Biochemist: The target is bacterial holo-[acyl-carrier-protein] synthase: MKAWTTMIIGIGTDIIEIERIAKSHRQYGNKFLTRIFTQEEIRYAMAKKNPYPSLAVRFAAKEALIKATREGKFHNFDWLEAAIDTQNNGVPHFRFQNALARFLENATVHVSLSHSQHYAAATVVIEKI

The starting binder is: VRERIRRLADELLEKYGDDLPNSAFAYVASLQIDDSYPDDDEAERLYNEYLDYAEREARKAAQ

Structure prediction before any mutation:
Amino acid sequence: MKAWTTMIIGIGTDIIEIERIAKSHRQYGNKFLTRIFTQEEIRYAMAKKNPYPSLAVRFAAKEALIKATREGKFHNFDWLEAAIDTQNNGVPHFRFQNALARFLENATVHVSLSHSQHYAAATVVIEKI
Amino acid sequence: VRERIRRLADELLEKYGDDLPNSAFAYVASLQIDDSYPDDDEAERLYNEYLDYAEREARKAAQ
Repeated sequence: MKAWTTMIIGIGTDIIEIERIAKSHRQYGNKFLTRIFTQEEIRYAMAKKNPYPSLAVRFAAKEALIKATREGKFHNFDWLEAAIDTQNNGVPHFRFQNALARFLENATVHVSLSHSQHYAAATVVIEKI
Repeated sequence: VRERIRRLADELLEKYGDDLPNSAFAYVASLQIDDSYPDDDEAERLYNEYLDYAEREARKAAQ
């Protein structure tokens, strides 16, 4: 069933050093976490022995999302309005709130996350129906 | 360009301190953490947008 055509309206990628996330958490304390990540994202990451790779890929994902939505002419969203959810099928998905959710309501947003020992990367592709 | 942007982010943090709202903080933190950008001109435009947004949000919160 392919009744319509989609178009890519934005692509973003980001790479960050995991240690910079750890350093920022040490410097700013838990305010760093709660100002950037949703409570659900924090619980997921902090359940791991080392939470920083999971925090880093989620940080990179929000950066990649900014780059992708900016290409689609949507600028400046609250980082807490976007969250990575891995519950349903083990594959990461974005969940959105407020103006960001309205901007993306007719779009499909793809996200891919990866990290090595030292780096975290994310890529976001936005398709509009 | 990178070091200058980080200094401006540090100045925003020093100027507003705890009055910096959560949304503004995320963008300032990104300026200090993120090394990923396509080229210097694009990075400068993006990061100046971050700084401008963060400062506007901070001014609104301080009123």

Structural biologist: Every structure and outcome here is computed, with nothing measured in a lab.

Biochemist: Does F25L+Y53R strengthen binding to the target?

Structural biologist: No, predicted binding gets far weaker, with no reliable pose. Binder F25 normally nestles among target Y28, F32, R35 and I36, while Y53 rests on target N76. Losing either ring could be responsible. The starting design remains our reference.

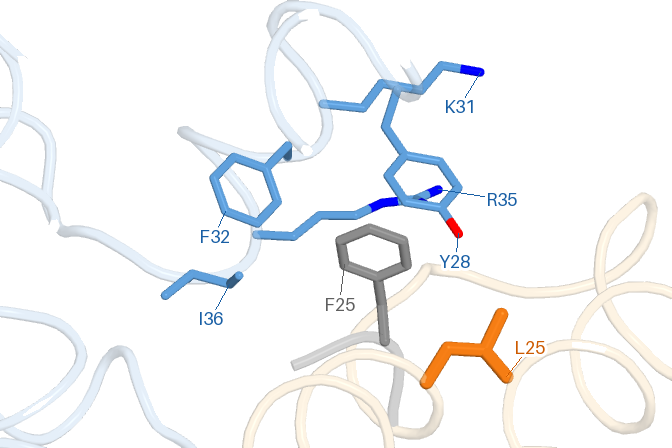
F25L overlaid on the reference pose near target Y28, F32 and R35, with the old side chain gray, the new orange and target residues blue. Only one of the repeated predictions is pictured each time, with dashes for its possible hydrogen bonds; the text goes by what most predictions agree on, which may be fewer bonds.

Biochemist: Does D35G+E49A loosen the binder's hold?

Structural biologist: Yes, the modelled hold is reduced and the placement becomes uncertain. Binder D35, in a loop, and E49, in helix 3, form salt bridges with target R20 and R70 respectively. Neither replacement can pair with arginine.

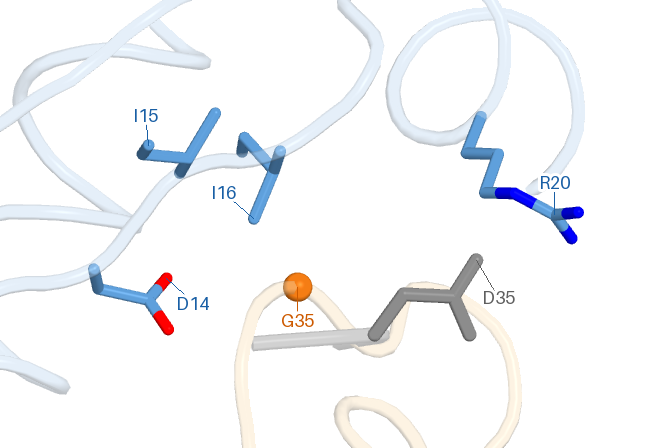
D35G beside target D14, I15, I16 and R20.

Biochemist: Suppose we introduce F25L+L46E. What happens?

Structural biologist: Predicted binding weakens sharply, leaving no dependable pose. Binder L46 lies against target R70, where glutamate might seem suitable, but the pair fails. F25L appears in both large losses, which casts suspicion on it without isolating it.

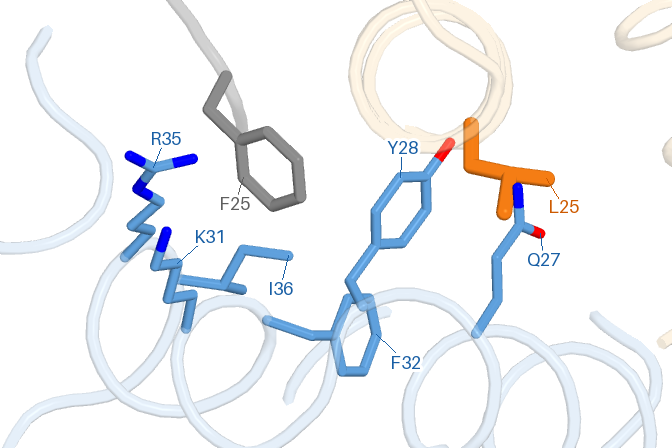
F25L superimposed on the reference pose near target Y28, F32 and R35.

Biochemist: Is binding worse or better with L13A+F25M?

Structural biologist: Much worse in the prediction, with no settled placement. Binder L13, in helix 1, and F25, in helix 2, both touch target Y28. A short alanine and a flexible methionine probably cover that aromatic patch poorly.

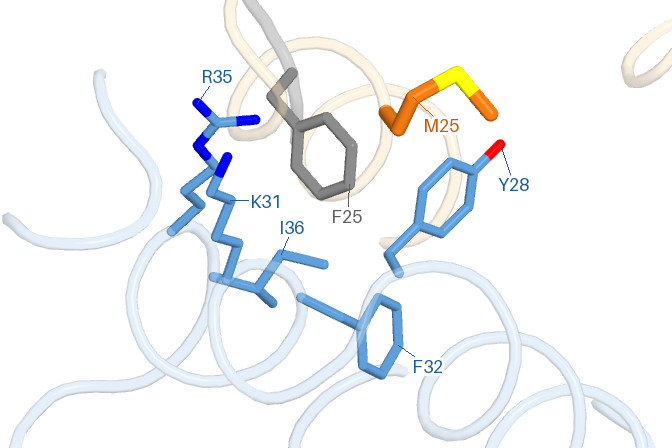
F25M overlaid on the reference pose beside target Y28, F32 and I36.

Biochemist: Is N22D+S23N expected to increase affinity?

Structural biologist: Yes, an increase is expected. In helix 2, binder D22 turns a hydrogen bond with target R35 into a salt bridge. N23 keeps serine's contact with target D78 and adds a hydrogen bond to the W79 backbone. Binder E49 also gains one with target H75. Either replacement could be helping, and both enter the reference.

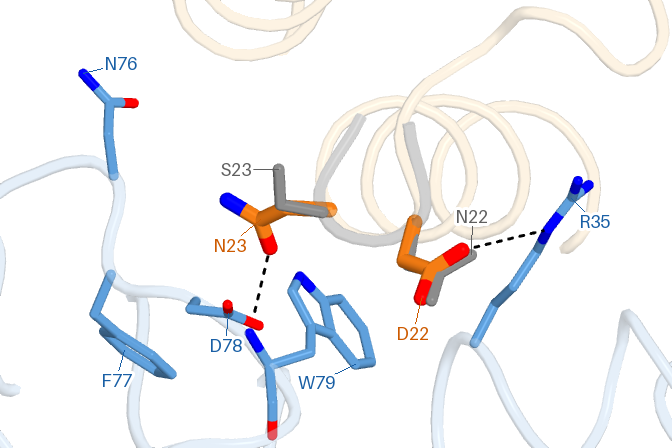
N22D+S23N with target R35, D78 and W79.

Biochemist: Verdict on Y27H+D35F?

Structural biologist: Detrimental, as modelled. Binder H27 keeps tyrosine's hydrogen bond to the target F77 backbone and adds one to W79, but no longer reaches I66 or N76. Binder D35 only grazes target R20 here, and phenylalanine finds no lasting partner. Binder S36 also loses packing against target D14 and I15. The lost coverage may outweigh new contacts from helix 1.

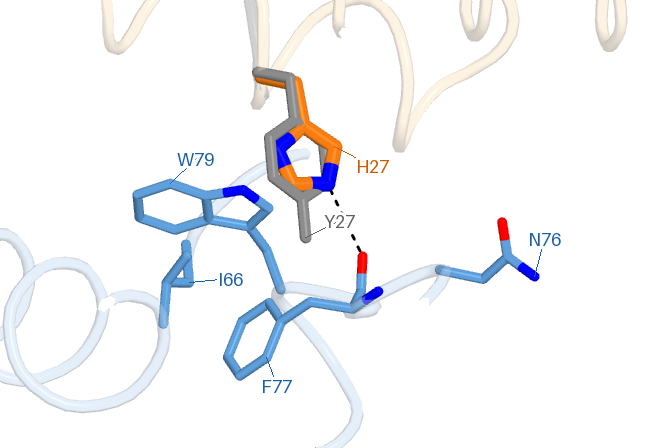
Y27H among target I66, N76, F77 and W79.

Biochemist: Does D22W+I33V strengthen binding?

Structural biologist: No, computed binding gets far weaker, without a trustworthy pose. Tryptophan gives up the salt bridge to target R35. Binder I33 fills a largely hydrophobic pocket of target I16, R20, I21, F32 and F59, which valine may underfill.

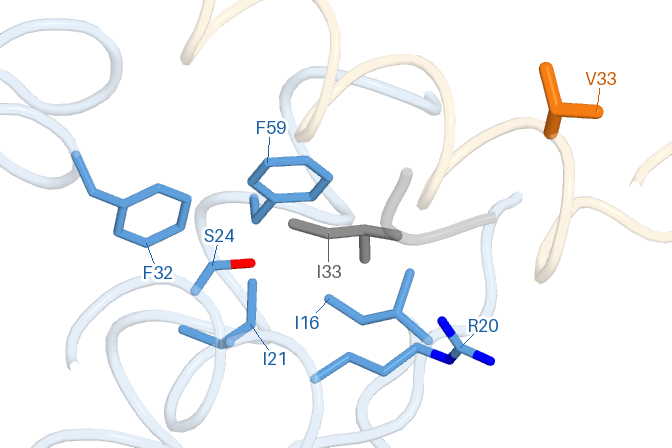
I33V placed on the reference pose among target I16, I21, F32 and F59.

Biochemist: Does R6H+F25P reduce the hold?

Structural biologist: Yes, the predicted hold drops steeply and no convincing pose emerges. Histidine should ease repulsion between binder R6 and target R20. Proline, however, removes the ring lying on target Y28, F32 and R35, and may distort helix 2.

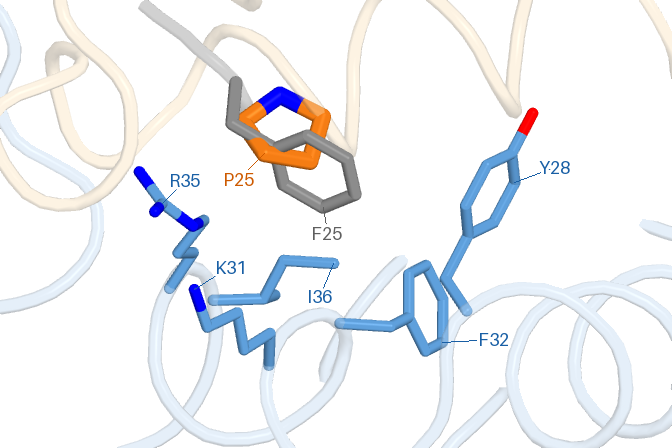
F25P near target Y28, F32 and R35.

Biochemist: What would F25W+S30F do?

Structural biologist: Binding is predicted to weaken greatly, with the docking unresolved. Binder S30 hydrogen-bonds to target E63 and sits against W79. Phenylalanine cannot make that bond and may crowd the site. Tryptophan keeps position 25 aromatic but adds bulk, and this mutant cannot separate the effects.

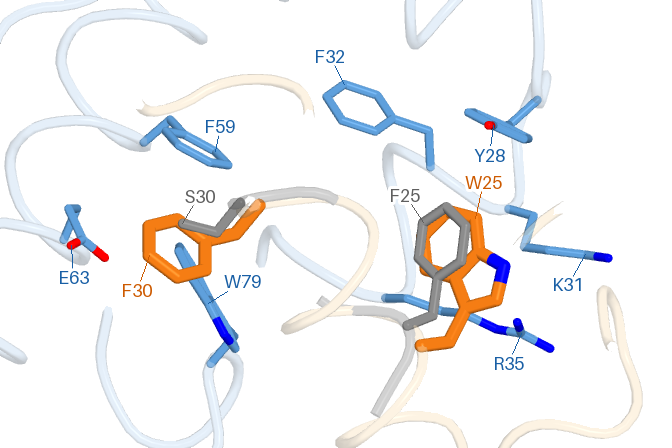
F25W+S30F with target Y28, F32, E63 and W79.

Biochemist: Worse or better with L13H+D35A?

Structural biologist: Far worse by prediction, with no reliable arrangement. In this reference, binder L13 only brushes target Y28, and binder D35 hardly reaches target R20, so the contacts don't explain such a large loss.

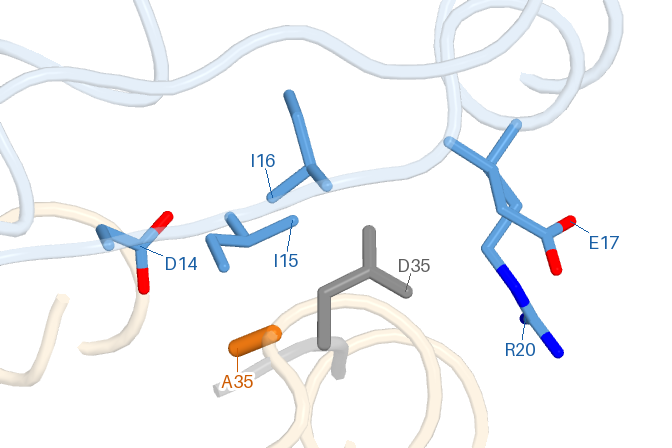
D35A overlaid on the reference pose near target I16, E17 and R20.

Biochemist: Should Q32A+L46T increase affinity?

Structural biologist: Yes, an increase is expected, although both side chains touch less. Binder A32 loses glutamine's marginal contact with target R20. Binder L46 lies on target K67 and R70, whereas threonine just skims R70. Elsewhere, binder R6, L13 and E14 gain contacts with target R20, Y28 and Q27 respectively, so perhaps helix 1 settles closer. This becomes the reference.

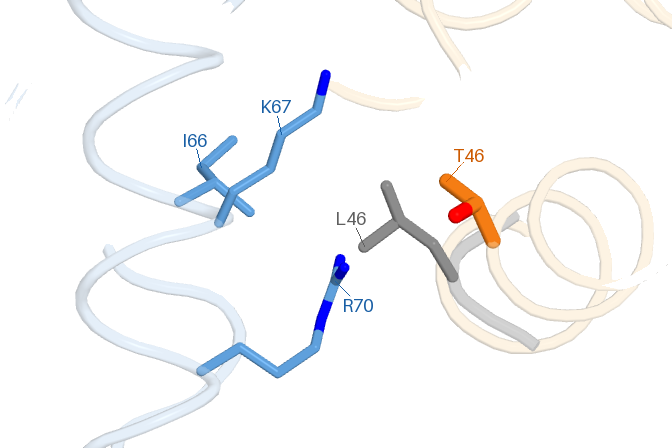
L46T beside target I66, K67 and R70.

Biochemist: Verdict on L13N+E14M?

Structural biologist: Strongly detrimental in the model, which finds no secure pose. Asparagine puts a polar group where binder L13 covers target Y28, and methionine cannot keep binder E14's hydrogen bond to target Q27. Both changes plausibly loosen helix 1.

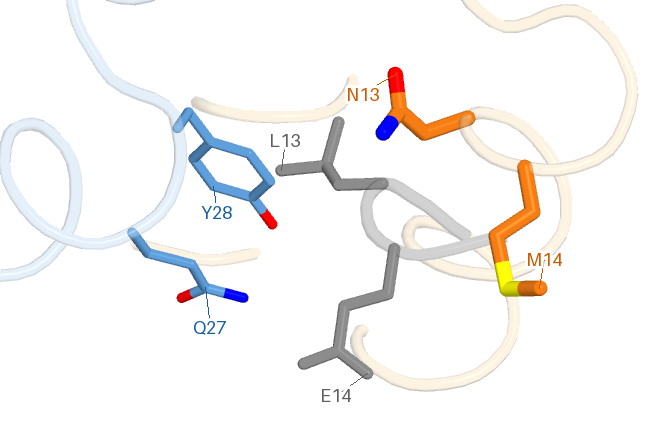
L13N+E14M next to target Q27 and Y28.

Biochemist: Does F25S+I33R strengthen binding?

Structural biologist: No, predicted binding gets much weaker and the placement is unreliable. Serine strips the binder's ring from target Y28 and F32, while arginine brings charge into the pocket at target I21, F32 and F59. Two hydrophobic anchors are probably lost together.

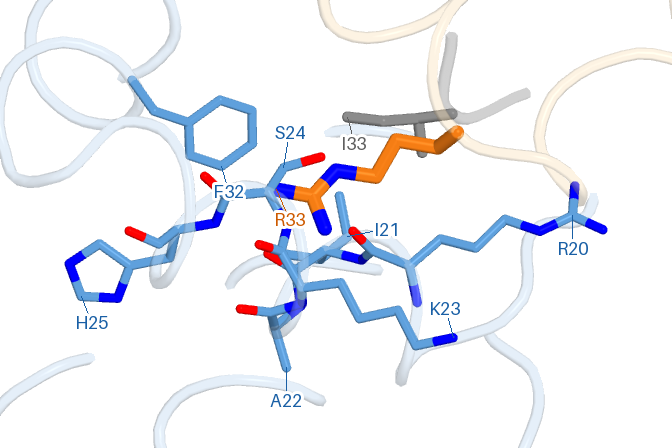
I33R superimposed on the reference pose near target R20, I21, S24 and F32.

Biochemist: Does N23K+S36H reduce the hold?

Structural biologist: Yes, the modelled hold is greatly reduced. Binder K23 trades hydrogen bonds to the target F77 and W79 backbone for one to N76. Binder H36 keeps serine's bond to the target I15 backbone, but loses D14 packing and the backbone bond to K67. Binder Y27 also slips off target I66 and N76. The larger side chains seem to disturb a close fit.

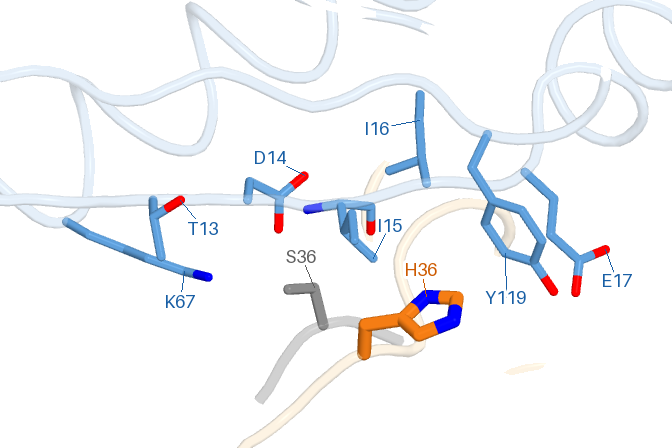
S36H beside target D14, I15 and K67.

Biochemist: Suppose we introduce R6K+F25W?

Structural biologist: Predicted binding improves, making this the reference. Binder K6 stays near the like-charged target R20 but stops packing against it. W25 keeps target Y28, F32 and R35 and also reaches K31. Binder D34 gains contact with target F59, while a few contacts go, including binder E14's bond to target Q27. The broader ring plausibly helps, though K6 may contribute. Tryptophan's fit here points to S30F as the likelier problem in F25W+S30F.

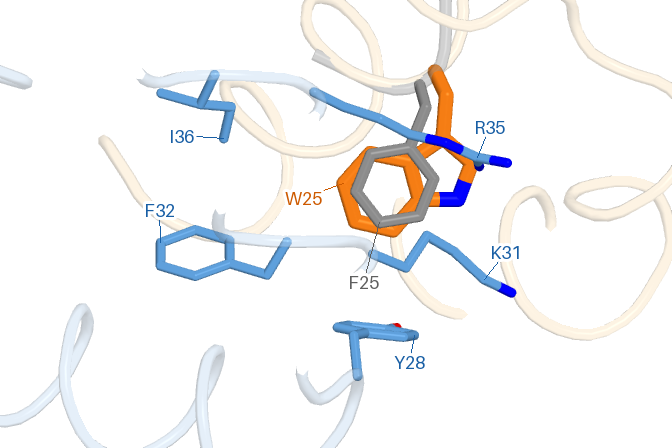
F25W among target Y28, K31, F32 and R35.

Biochemist: Is binding worse or better with N23A+S36A?

Structural biologist: Much worse, as computed. Binder A23 loses the bonds to the target F77 and W79 backbone and the contact with D78. Binder A36 retains only its backbone bond to target K67, releasing D14 and I15. Small size alone seems insufficient without the polar groups.

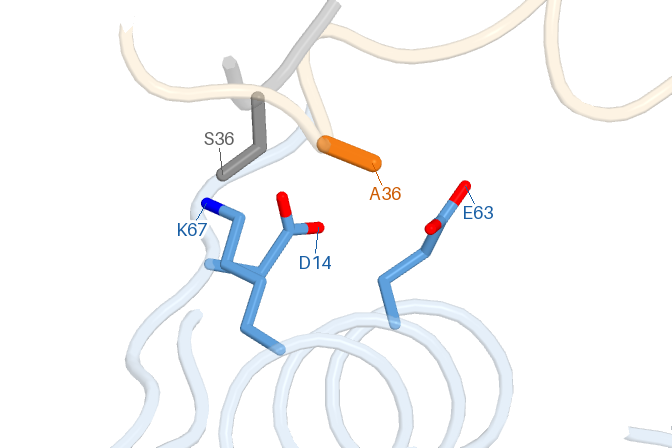
S36A near target D14, E63 and K67, with the old binder overlaid on the new pose.

Biochemist: Is D34E+E49R expected to raise affinity?

Structural biologist: No, a decrease is expected. In the binder's loop, E34 gains a salt bridge to target K67 but leaves F59 and remains near the acidic D14 and E63. Binder R49 replaces a salt bridge to target R70 with like charges and loses the H75 bond. Binder Y50 also leaves target I66. The charge reversal is a plausible cause.

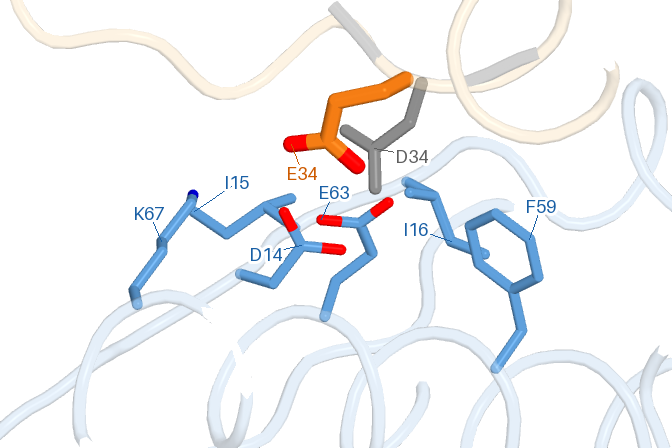
D34E with target D14, F59, E63 and K67.

Biochemist: Verdict on S36K+E49D?

Structural biologist: Detrimental, by prediction. Binder K36 still touches target I15 and K67, but loses D14 and the hydrogen bond to the I15 backbone. Binder D49 keeps its charge yet appears too short, scarcely reaching target R70 and missing H75.

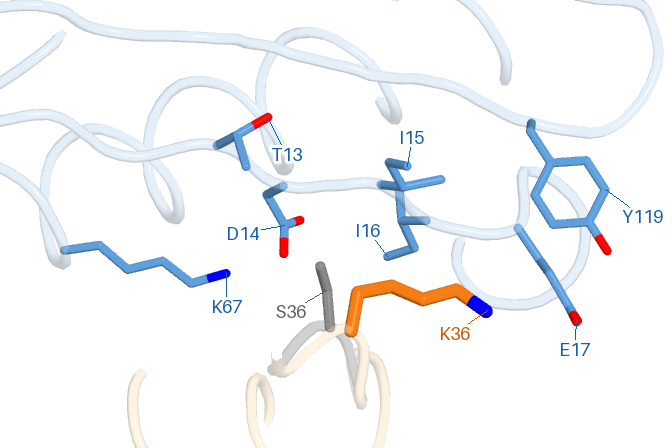
S36K near target D14, I15 and K67.

Biochemist: Does D22E+Y50F strengthen binding?

Structural biologist: No, predicted binding gets far weaker despite such conservative replacements. Binder E22 touches target R35 without forming the salt bridge. Binder F50 lacks the hydroxyl that bonds to target E63, and loses I66 as well. Precise reach and hydrogen bonding seem to matter.

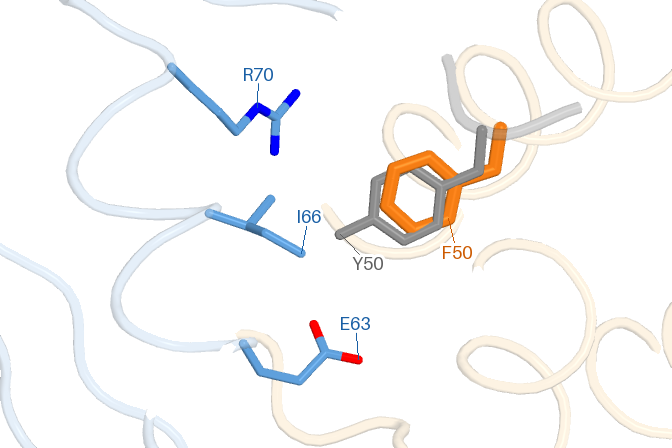
Y50F beside target E63, I66 and R70.

Biochemist: Which design comes out best, and what does this target want?

Structural biologist: The best carries R6K+N22D+S23N+F25W+Q32A+L46T and is predicted to bind far better than the start, with a confidently modelled interface: VRERIKRLADELLEKYGDDLPDNAWAYVASLAIDDSYPDDDEAERTYNEYLDYAEREARKAAQ

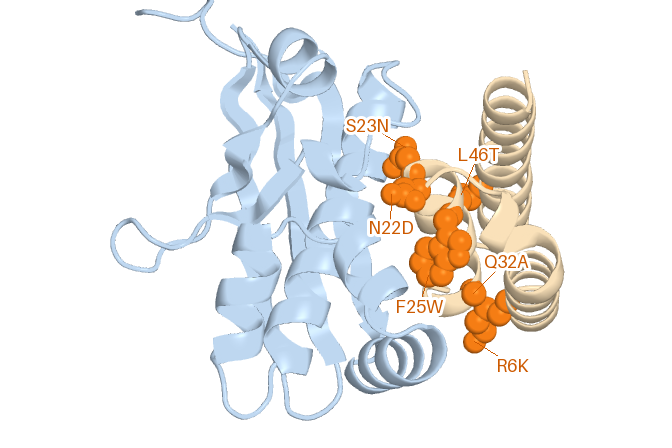
The final complex, with the target pale blue, the binder pale orange and side chains that differ from the start as orange spheres.

Structural biologist: The predictions favor a helix 2 anchored by a large aromatic at binder position 25, against target Y28 and F32, tyrosine at 27 against target I66 and W79, and isoleucine at 33 in the pocket by target F59. Leucine at binder position 13 helps cover target Y28.

Around that core, they favor polar groups of the right length. Binder D22, D35 and E49 pair with target R35, R20 and R70 respectively. Binder N23 and S36 bond to the target's backbone, and binder S30 and Y50 to target E63. Smaller side chains are accepted at binder positions 32 and 46.

They disfavor nonaromatic residues at binder position 25, bulk at 30 or 36, charge at 33, positive charge at 49, and removing the hydrogen-bonding groups at 23, 36 or 50. Because every mutant pairs two replacements, each single-position preference remains an inference.